The target was the tRNA threonylcarbamoyladenosine biosynthesis protein TsaE from Betaproteobacteria.

Target sequence: MIESIQTADDNGARLQAHLPDEAATVALGGALAGVLAPGLQIWLQGNLGTGKTTLTRGLLRALGHEGKVKSPTYTLIEPYVVSSLNLYHFDFYRFTSPDEYLDAGLDEYFAGEGVCIVEWPDKASPHLPSPDVEIVLQAGESGRDVAISANTEAGRTCVIGLVKALRGADPAPGTT

Starting minibinder: QRPSEEARELPRDKVAEMYRQNAGKPLAQIAKDFADYFYEDYGEPLSPEDTAMMEALLRELAQ

Here is the predicted structure of the unmutated complex.
Amino acid sequence: MIESIQTADDNGARLQAHLPDEAATVALGGALAGVLAPGLQIWLQGNLGTGKTTLTRGLLRALGHEGKVKSPTYTLIEPYVVSSLNLYHFDFYRFTSPDEYLDAGLDEYFAGEGVCIVEWPDKASPHLPSPDVEIVLQAGESGRDVAISANTEAGRTCVIGLVKALRGADPAPGTT
Amino acid sequence: QRPSEEARELPRDKVAEMYRQNAGKPLAQIAKDFADYFYEDYGEPLSPEDTAMMEALLRELAQ
Repeated sequence: MIESIQTADDNGARLQAHLPDEAATVALGGALAGVLAPGLQIWLQGNLGTGKTTLTRGLLRALGHEGKVKSPTYTLIEPYVVSSLNLYHFDFYRFTSPDEYLDAGLDEYFAGEGVCIVEWPDKASPHLPSPDVEIVLQAGESGRDVAISANTEAGRTCVIGLVKALRGADPAPGTT
Repeated sequence: QRPSEEARELPRDKVAEMYRQNAGKPLAQIAKDFADYFYEDYGEPLSPEDTAMMEALLRELAQ
């Protein structure tokens, strides 16, 4: 499923892994769902087709959402109420200027207690606040490679919990 | 006068971007990757017409 799990940070705040197929990307999303907290801000970096929306779908399914999950490329934002969380899925691909972030009044979403999942965050730089967690998806020779890093204490808690979920309760020393 | 629905138009700018980010790969692979991406984003498969248009655009970009 998810392969080659490695951590490369003093505090366990960074994770690298290989995703051999779509099911692995969905499973990563599901594991991430289990470690969310209110107000967590997540950037999804990666080119078209690297699995950003697939990861988001896996996350929302694990939180109990049963409807379609599409990237809100033209609508900018898709809200979800899942379990006890408000979650907002953003896609800034169509921005022609970062000022569109301000013009759309989006800063209240990033200042609130909703979970924000942002595709194409660089399109809103520098107005978009830095995330708690940054996820980078890249095409490999096969499948996808993922790198996850934390920028805040809330992000560190999330990434540490994610590593534990992916490795089980007690990862063996030789599994890195 | 009604604007085109999002699902009714091939997003040609995204086809071009997919080509650019995957330059050097076989065109058949890029076409498959775009079709998969389109299904992921739009929740429905490319029509046969849009598939043909996407493939033609990839060939043009590769010239």

All structures and binding effects described here were computed, and none was measured in an experiment.

## Step 1: P11L

P11L, in the binder's first helix, was predicted to improve binding greatly, and this variant became the reference, the design on which further mutations were made. The starting binder could not be placed reliably on the target. L11 made no lasting target contact, so the benefit was probably indirect, perhaps from removing a helix-disrupting proline.

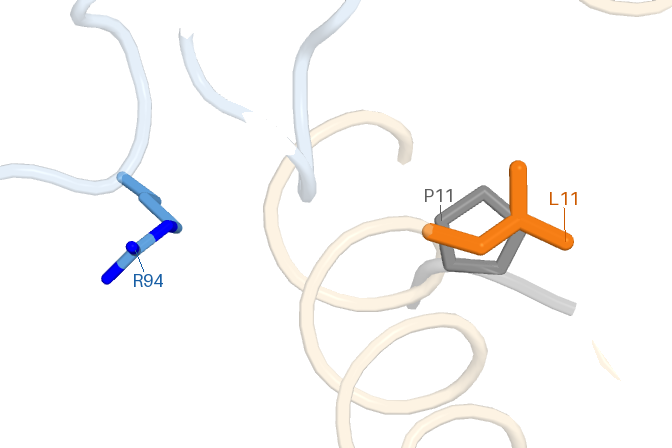
P11L near target R94, with the old side chain in gray, the new one in orange and the target in blue. Each close-up shows one of several predicted models, with close polar atoms joined by dashes; the text follows the consensus of the predictions, so the two can differ.

## Step 2: K14I and D41E

With K14I in the first helix and D41E in the second, computed binding went down. I14 still lay against target L48 and Y93 but lost lysine's hydrogen bond to target T73, which binder Y42 now bonded. E41 kept a hydrogen bond to target T53, traded R57 for S71, and sat near the target's acidic D91 and E119. The two mutations' effects could not be separated.

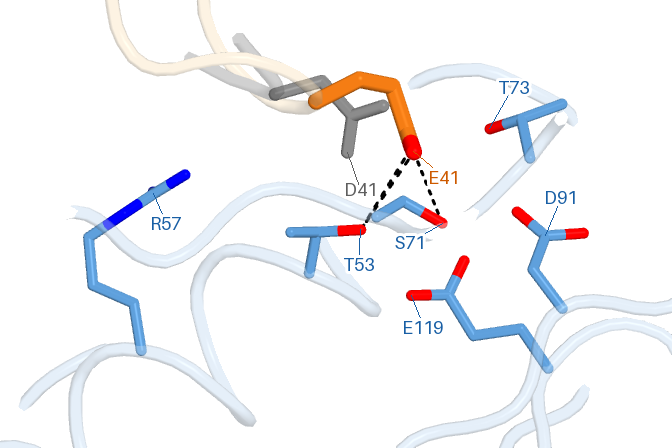
D41E with target T53, R57, S71, T73, D91 and E119.

## Step 3: E17H and M54R

The variant carrying E17H and M54R was predicted to bind better and became the reference. In the first helix, E17 had only touched target L48, whereas H17 also hydrogen-bonded to target N47 and Y93 and rested against Y93 and W120. Binder Q21 and E40 gained bonds to the target backbone at L48 and G51, respectively. R54, in the binder's third helix, made no persistent contact. Histidine's polar ring plausibly suited this partly aromatic patch, but neither mutation was made alone.

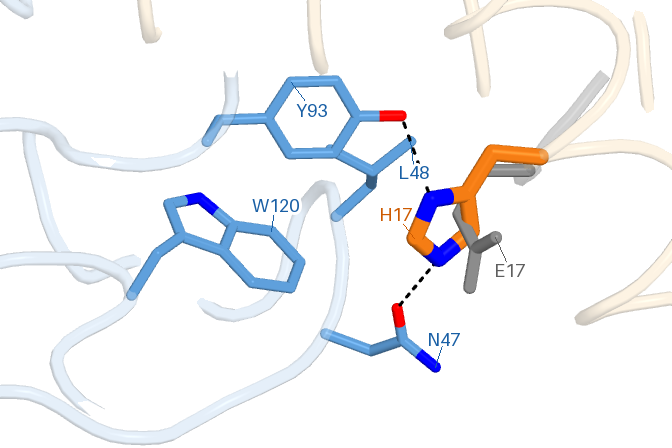
E17H among target N47, L48, Y93 and W120.

## Step 4: D13Y

D13Y, in the first helix, was expected to hurt. Aspartate's hydrogen bond to target Y93 gave way to simple packing, and binder E40 lost its bonds to the target backbone at G51 and T54. The larger ring apparently did not make up for these polar contacts.

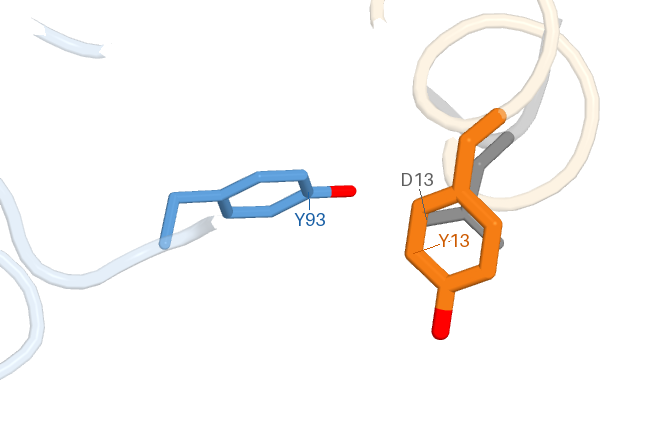
D13Y beside target Y93.

## Step 5: R54L

R54L was predicted to impair binding. Neither residue engaged the target steadily, so local contacts did not explain the result. Binder Q21 and E40 lost the bonds gained in step 3, suggesting that R54 influenced the interface from a distance.

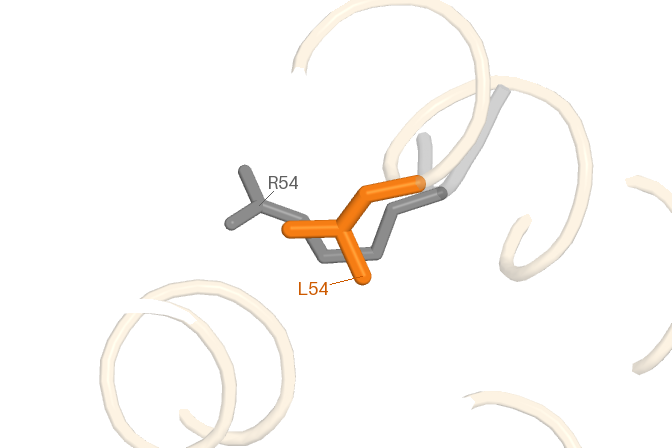
R54L, with no target residue near enough to draw.

## Step 6: A7Y and Q21M

Computed binding fell sharply with A7Y and Q21M, both in the first helix. Y7 lost alanine's contact with target Y74. M21 still touched target N47 but, lacking glutamine's amide, gave up the hydrogen bonds to N47 and the L48 backbone. Either mutation could have been responsible.

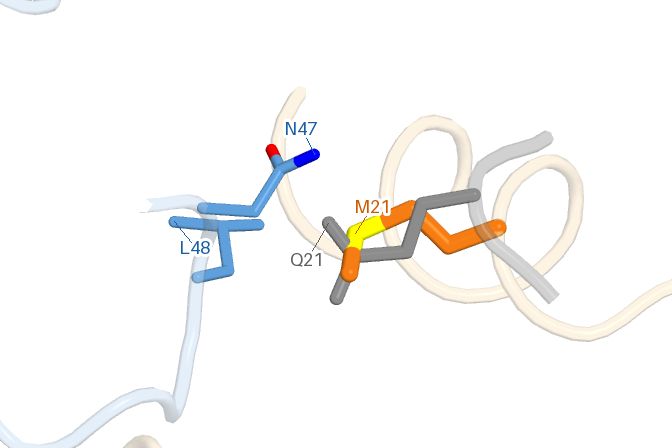
Q21M next to target N47 and L48.

## Step 7: K14T and D41H

Together, K14T and D41H were predicted to impair binding severely, and no reliable complex emerged. In the reference, K14 hydrogen-bonded to target T73, while D41 bonded to target T53 and, backbone to backbone, to S71, despite lying near the acidic D91 and E119. A shorter threonine or a bulkier histidine might have disturbed these links.

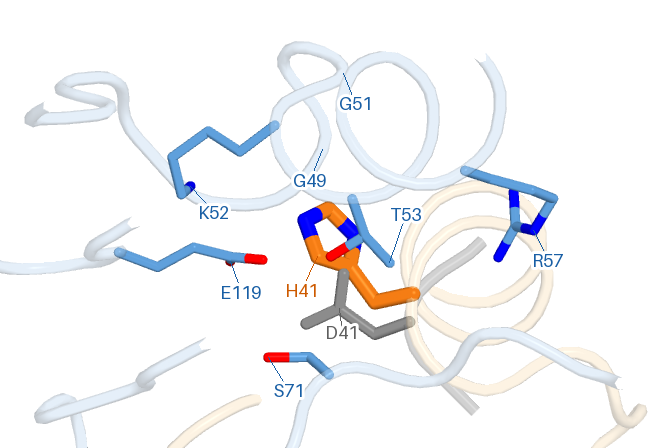
D41H laid onto the reference pose, with target residues including T53, R57, S71 and E119.

## Step 8: L10M

The L10M variant was predicted to bind more weakly. From the first helix, L10 had nestled among target T73, Y74, Y93 and R94. Methionine lost Y74, and binder E40 let go of target G51. A flexible, unbranched chain seemed to fill this site less well.

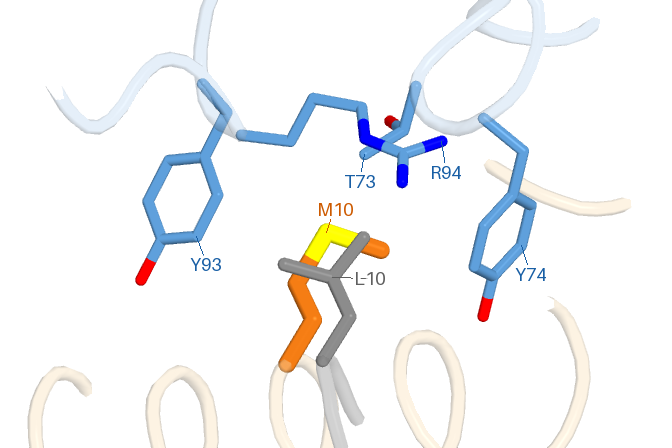
L10M among target T73, Y74, Y93 and R94.

## Step 9: L10N

L10N was expected to hurt considerably. Of leucine's target partners, asparagine retained only R94, and binder Q21 lost its hydrogen bond to target N47. A polar amide was probably a poor match for the tyrosine rings lining the site.

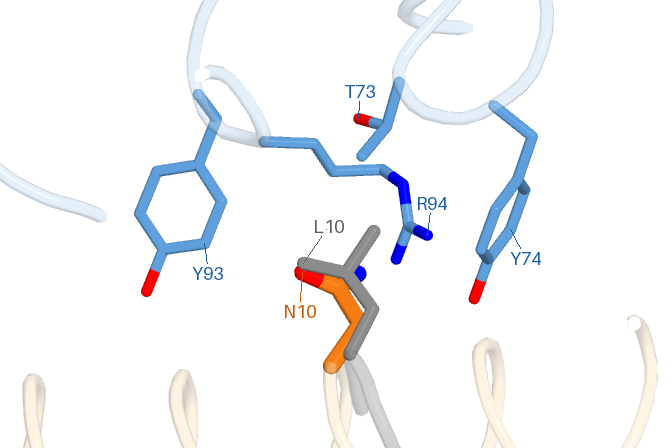
L10N with target T73, Y74, Y93 and R94.

## Step 10: K14E

K14E sent computed binding far down and left the binder's placement uncertain. Lysine had hydrogen-bonded to target T73 and laid its long chain against T73 and Y93. Glutamate, shorter and oppositely charged, presumably served neither role well.

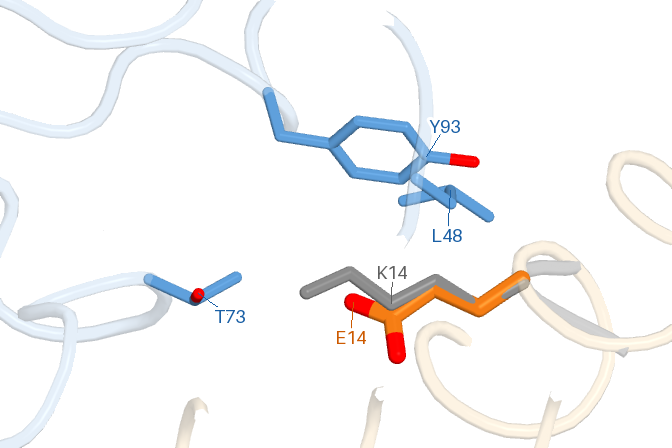
K14E overlaid on the reference pose, near target L48, T73 and Y93.

## Step 11: L10F and K14E

Combining L10F with K14E gave a design predicted to bind far worse. No dependable arrangement replaced the contacts of binder L10 and K14 around target T73 and Y93. Because K14E alone had already done this, the step revealed little about phenylalanine.

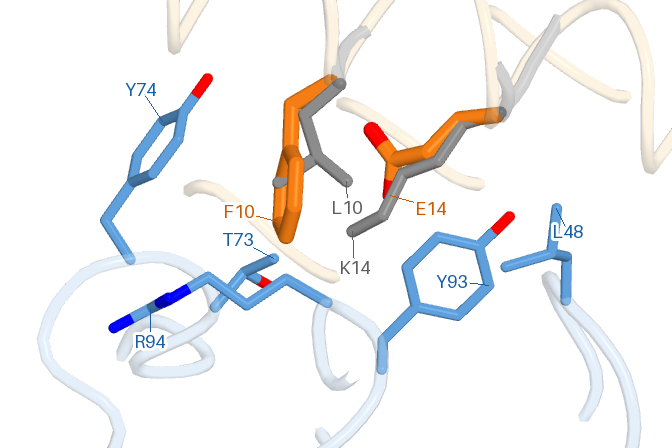
L10F and K14E on the reference pose, with target L48, T73, Y74, Y93 and R94.

## Step 12: L10A

L10A was predicted to weaken binding greatly, with no well-defined complex. Alanine's methyl group was probably too small to span the space leucine had filled between target Y74 and Y93.

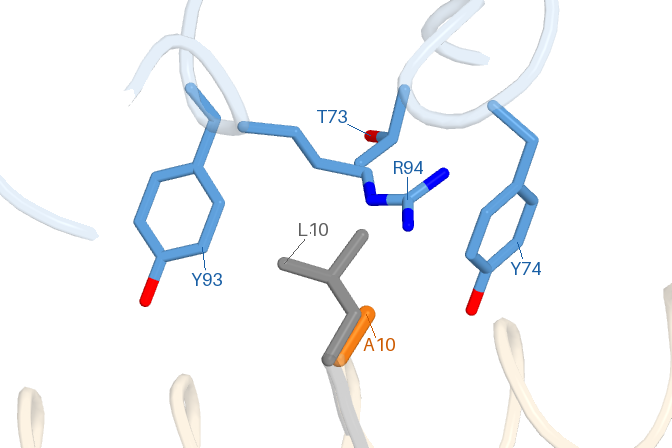
L10A facing target T73, Y74, Y93 and R94.

## Step 13: L10G

Computed binding dropped steeply with L10G, and the binder could not be positioned with confidence. Glycine removed the side chain that had met the target's tyrosines, and it may also have loosened the helix.

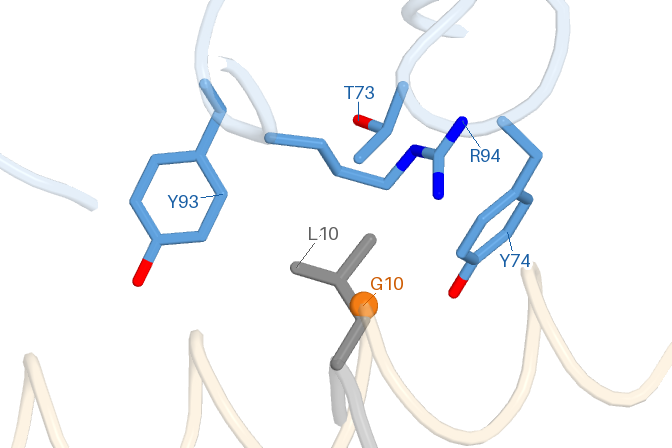
L10G alongside target T73, Y74, Y93 and R94.

## Step 14: K14I

On its own, K14I was predicted to make binding much worse, leaving no trustworthy bound structure. Isoleucine could not supply lysine's hydrogen bond to target T73, and its branch next to the backbone may have fitted the helix poorly. The setback in step 2 had been milder, so the surrounding sequence seemed to matter.

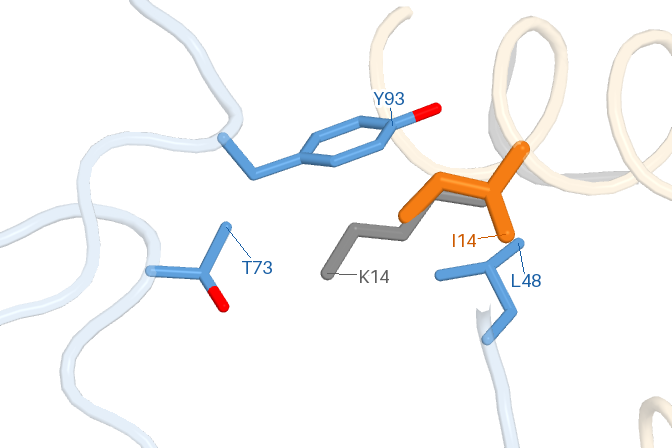
K14I placed on the reference pose, near target L48, T73 and Y93.

## Step 15: K14L

The K14L variant was predicted to bind more tightly and became the reference. Leucine gave up target T73 and settled against target L48 and Y93, while binder Y42 took over the hydrogen bond to T73 and touched S71. The gain came although binder D13 lost its bond to target Y93, and binder E40 left target G51 and neared the acidic E22.

Lysine's hydrogen bond was thus replaceable. Isoleucine had reached the same target residues as leucine in step 2, so contacts alone did not distinguish them. Leucine's shape, branched farther from the backbone and more comfortable in a helix, was a plausible reason.

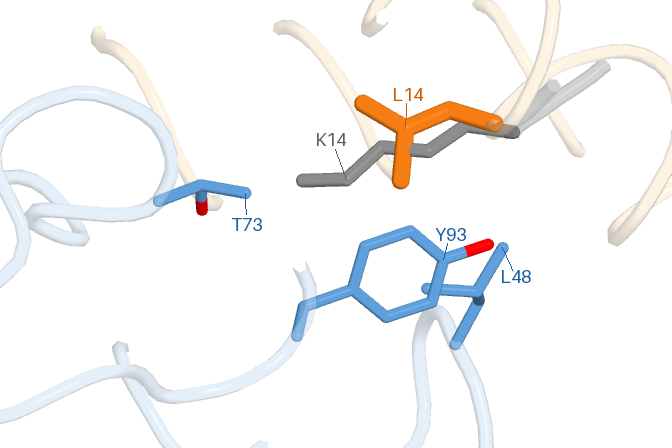
K14L with target L48, T73 and Y93.

## Step 16: H17Y

H17Y was expected to hurt badly, and the modelled complex became unreliable. Histidine had combined hydrogen bonds to target N47 and Y93 with packing against L48, Y93 and W120. Tyrosine was probably too long to reproduce that geometry.

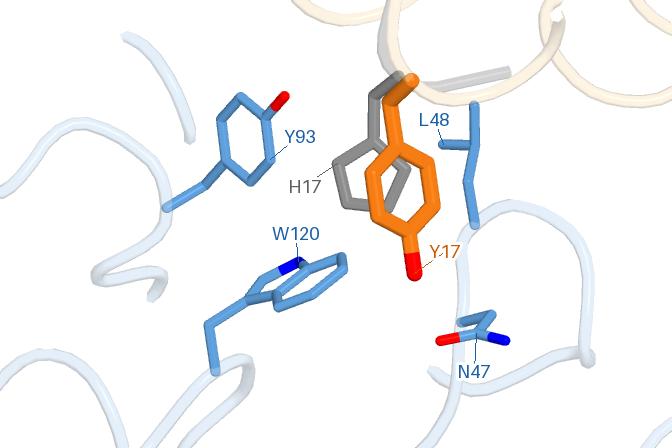
H17Y amid target N47, L48, Y93 and W120.

## Step 17: P3L

With P3L, at the start of the first helix, the binder was predicted to bind far more weakly and had no convincing placement. P3 had hydrogen-bonded to target Y74 through its backbone, which leucine could in principle also do. Proline's rigidity may have held that backbone in position.

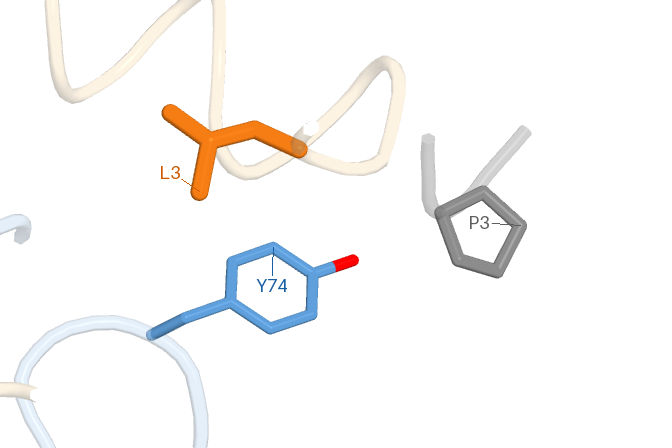
P3L superimposed on the reference pose, beside target Y74.

## The final design and what the predictions favored

The best design came from step 15. It carried P11L, K14L, E17H and M54R and was predicted to bind far better than the start, with a confidently modelled interface.

Final sequence: QRPSEEARELLRDLVAHMYRQNAGKPLAQIAKDFADYFYEDYGEPLSPEDTAMREALLRELAQ

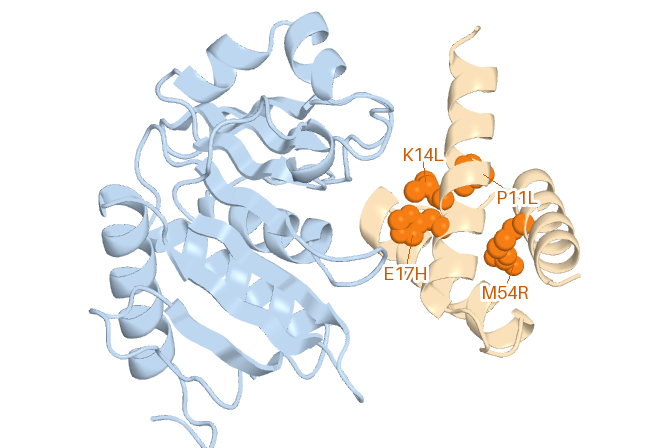
The final complex, with the target in pale blue, the binder in pale orange and the side chains that differ from the start as orange spheres.

The predictions favored a first helix that presented leucines at positions 10 and 14 to the target surface formed by L48, T73, Y74 and Y93. Beside them, they favored hydrogen-bonding side chains: a compact H17 ring against target N47, Y93 and W120, and a Q21 amide reaching the target's L48 backbone. Binder M18 and Y37 added packing around target L48, and binder P3 and E6 held target Y74. From the second helix, E40, D41 and Y42 made polar links to target R57, T53, S71 and T73. Binder L11 and R54 were preferred even without steady contacts.

On the binder, the predictions argued against proline at position 11, leucine at 3 or 54, and tyrosine at 13 or 17. They also disfavored small, polar or unbranched replacements at position 10, and glutamate or isoleucine at 14. At these two positions hydrophobicity alone did not appear sufficient, and leucine was the favored shape among those tried.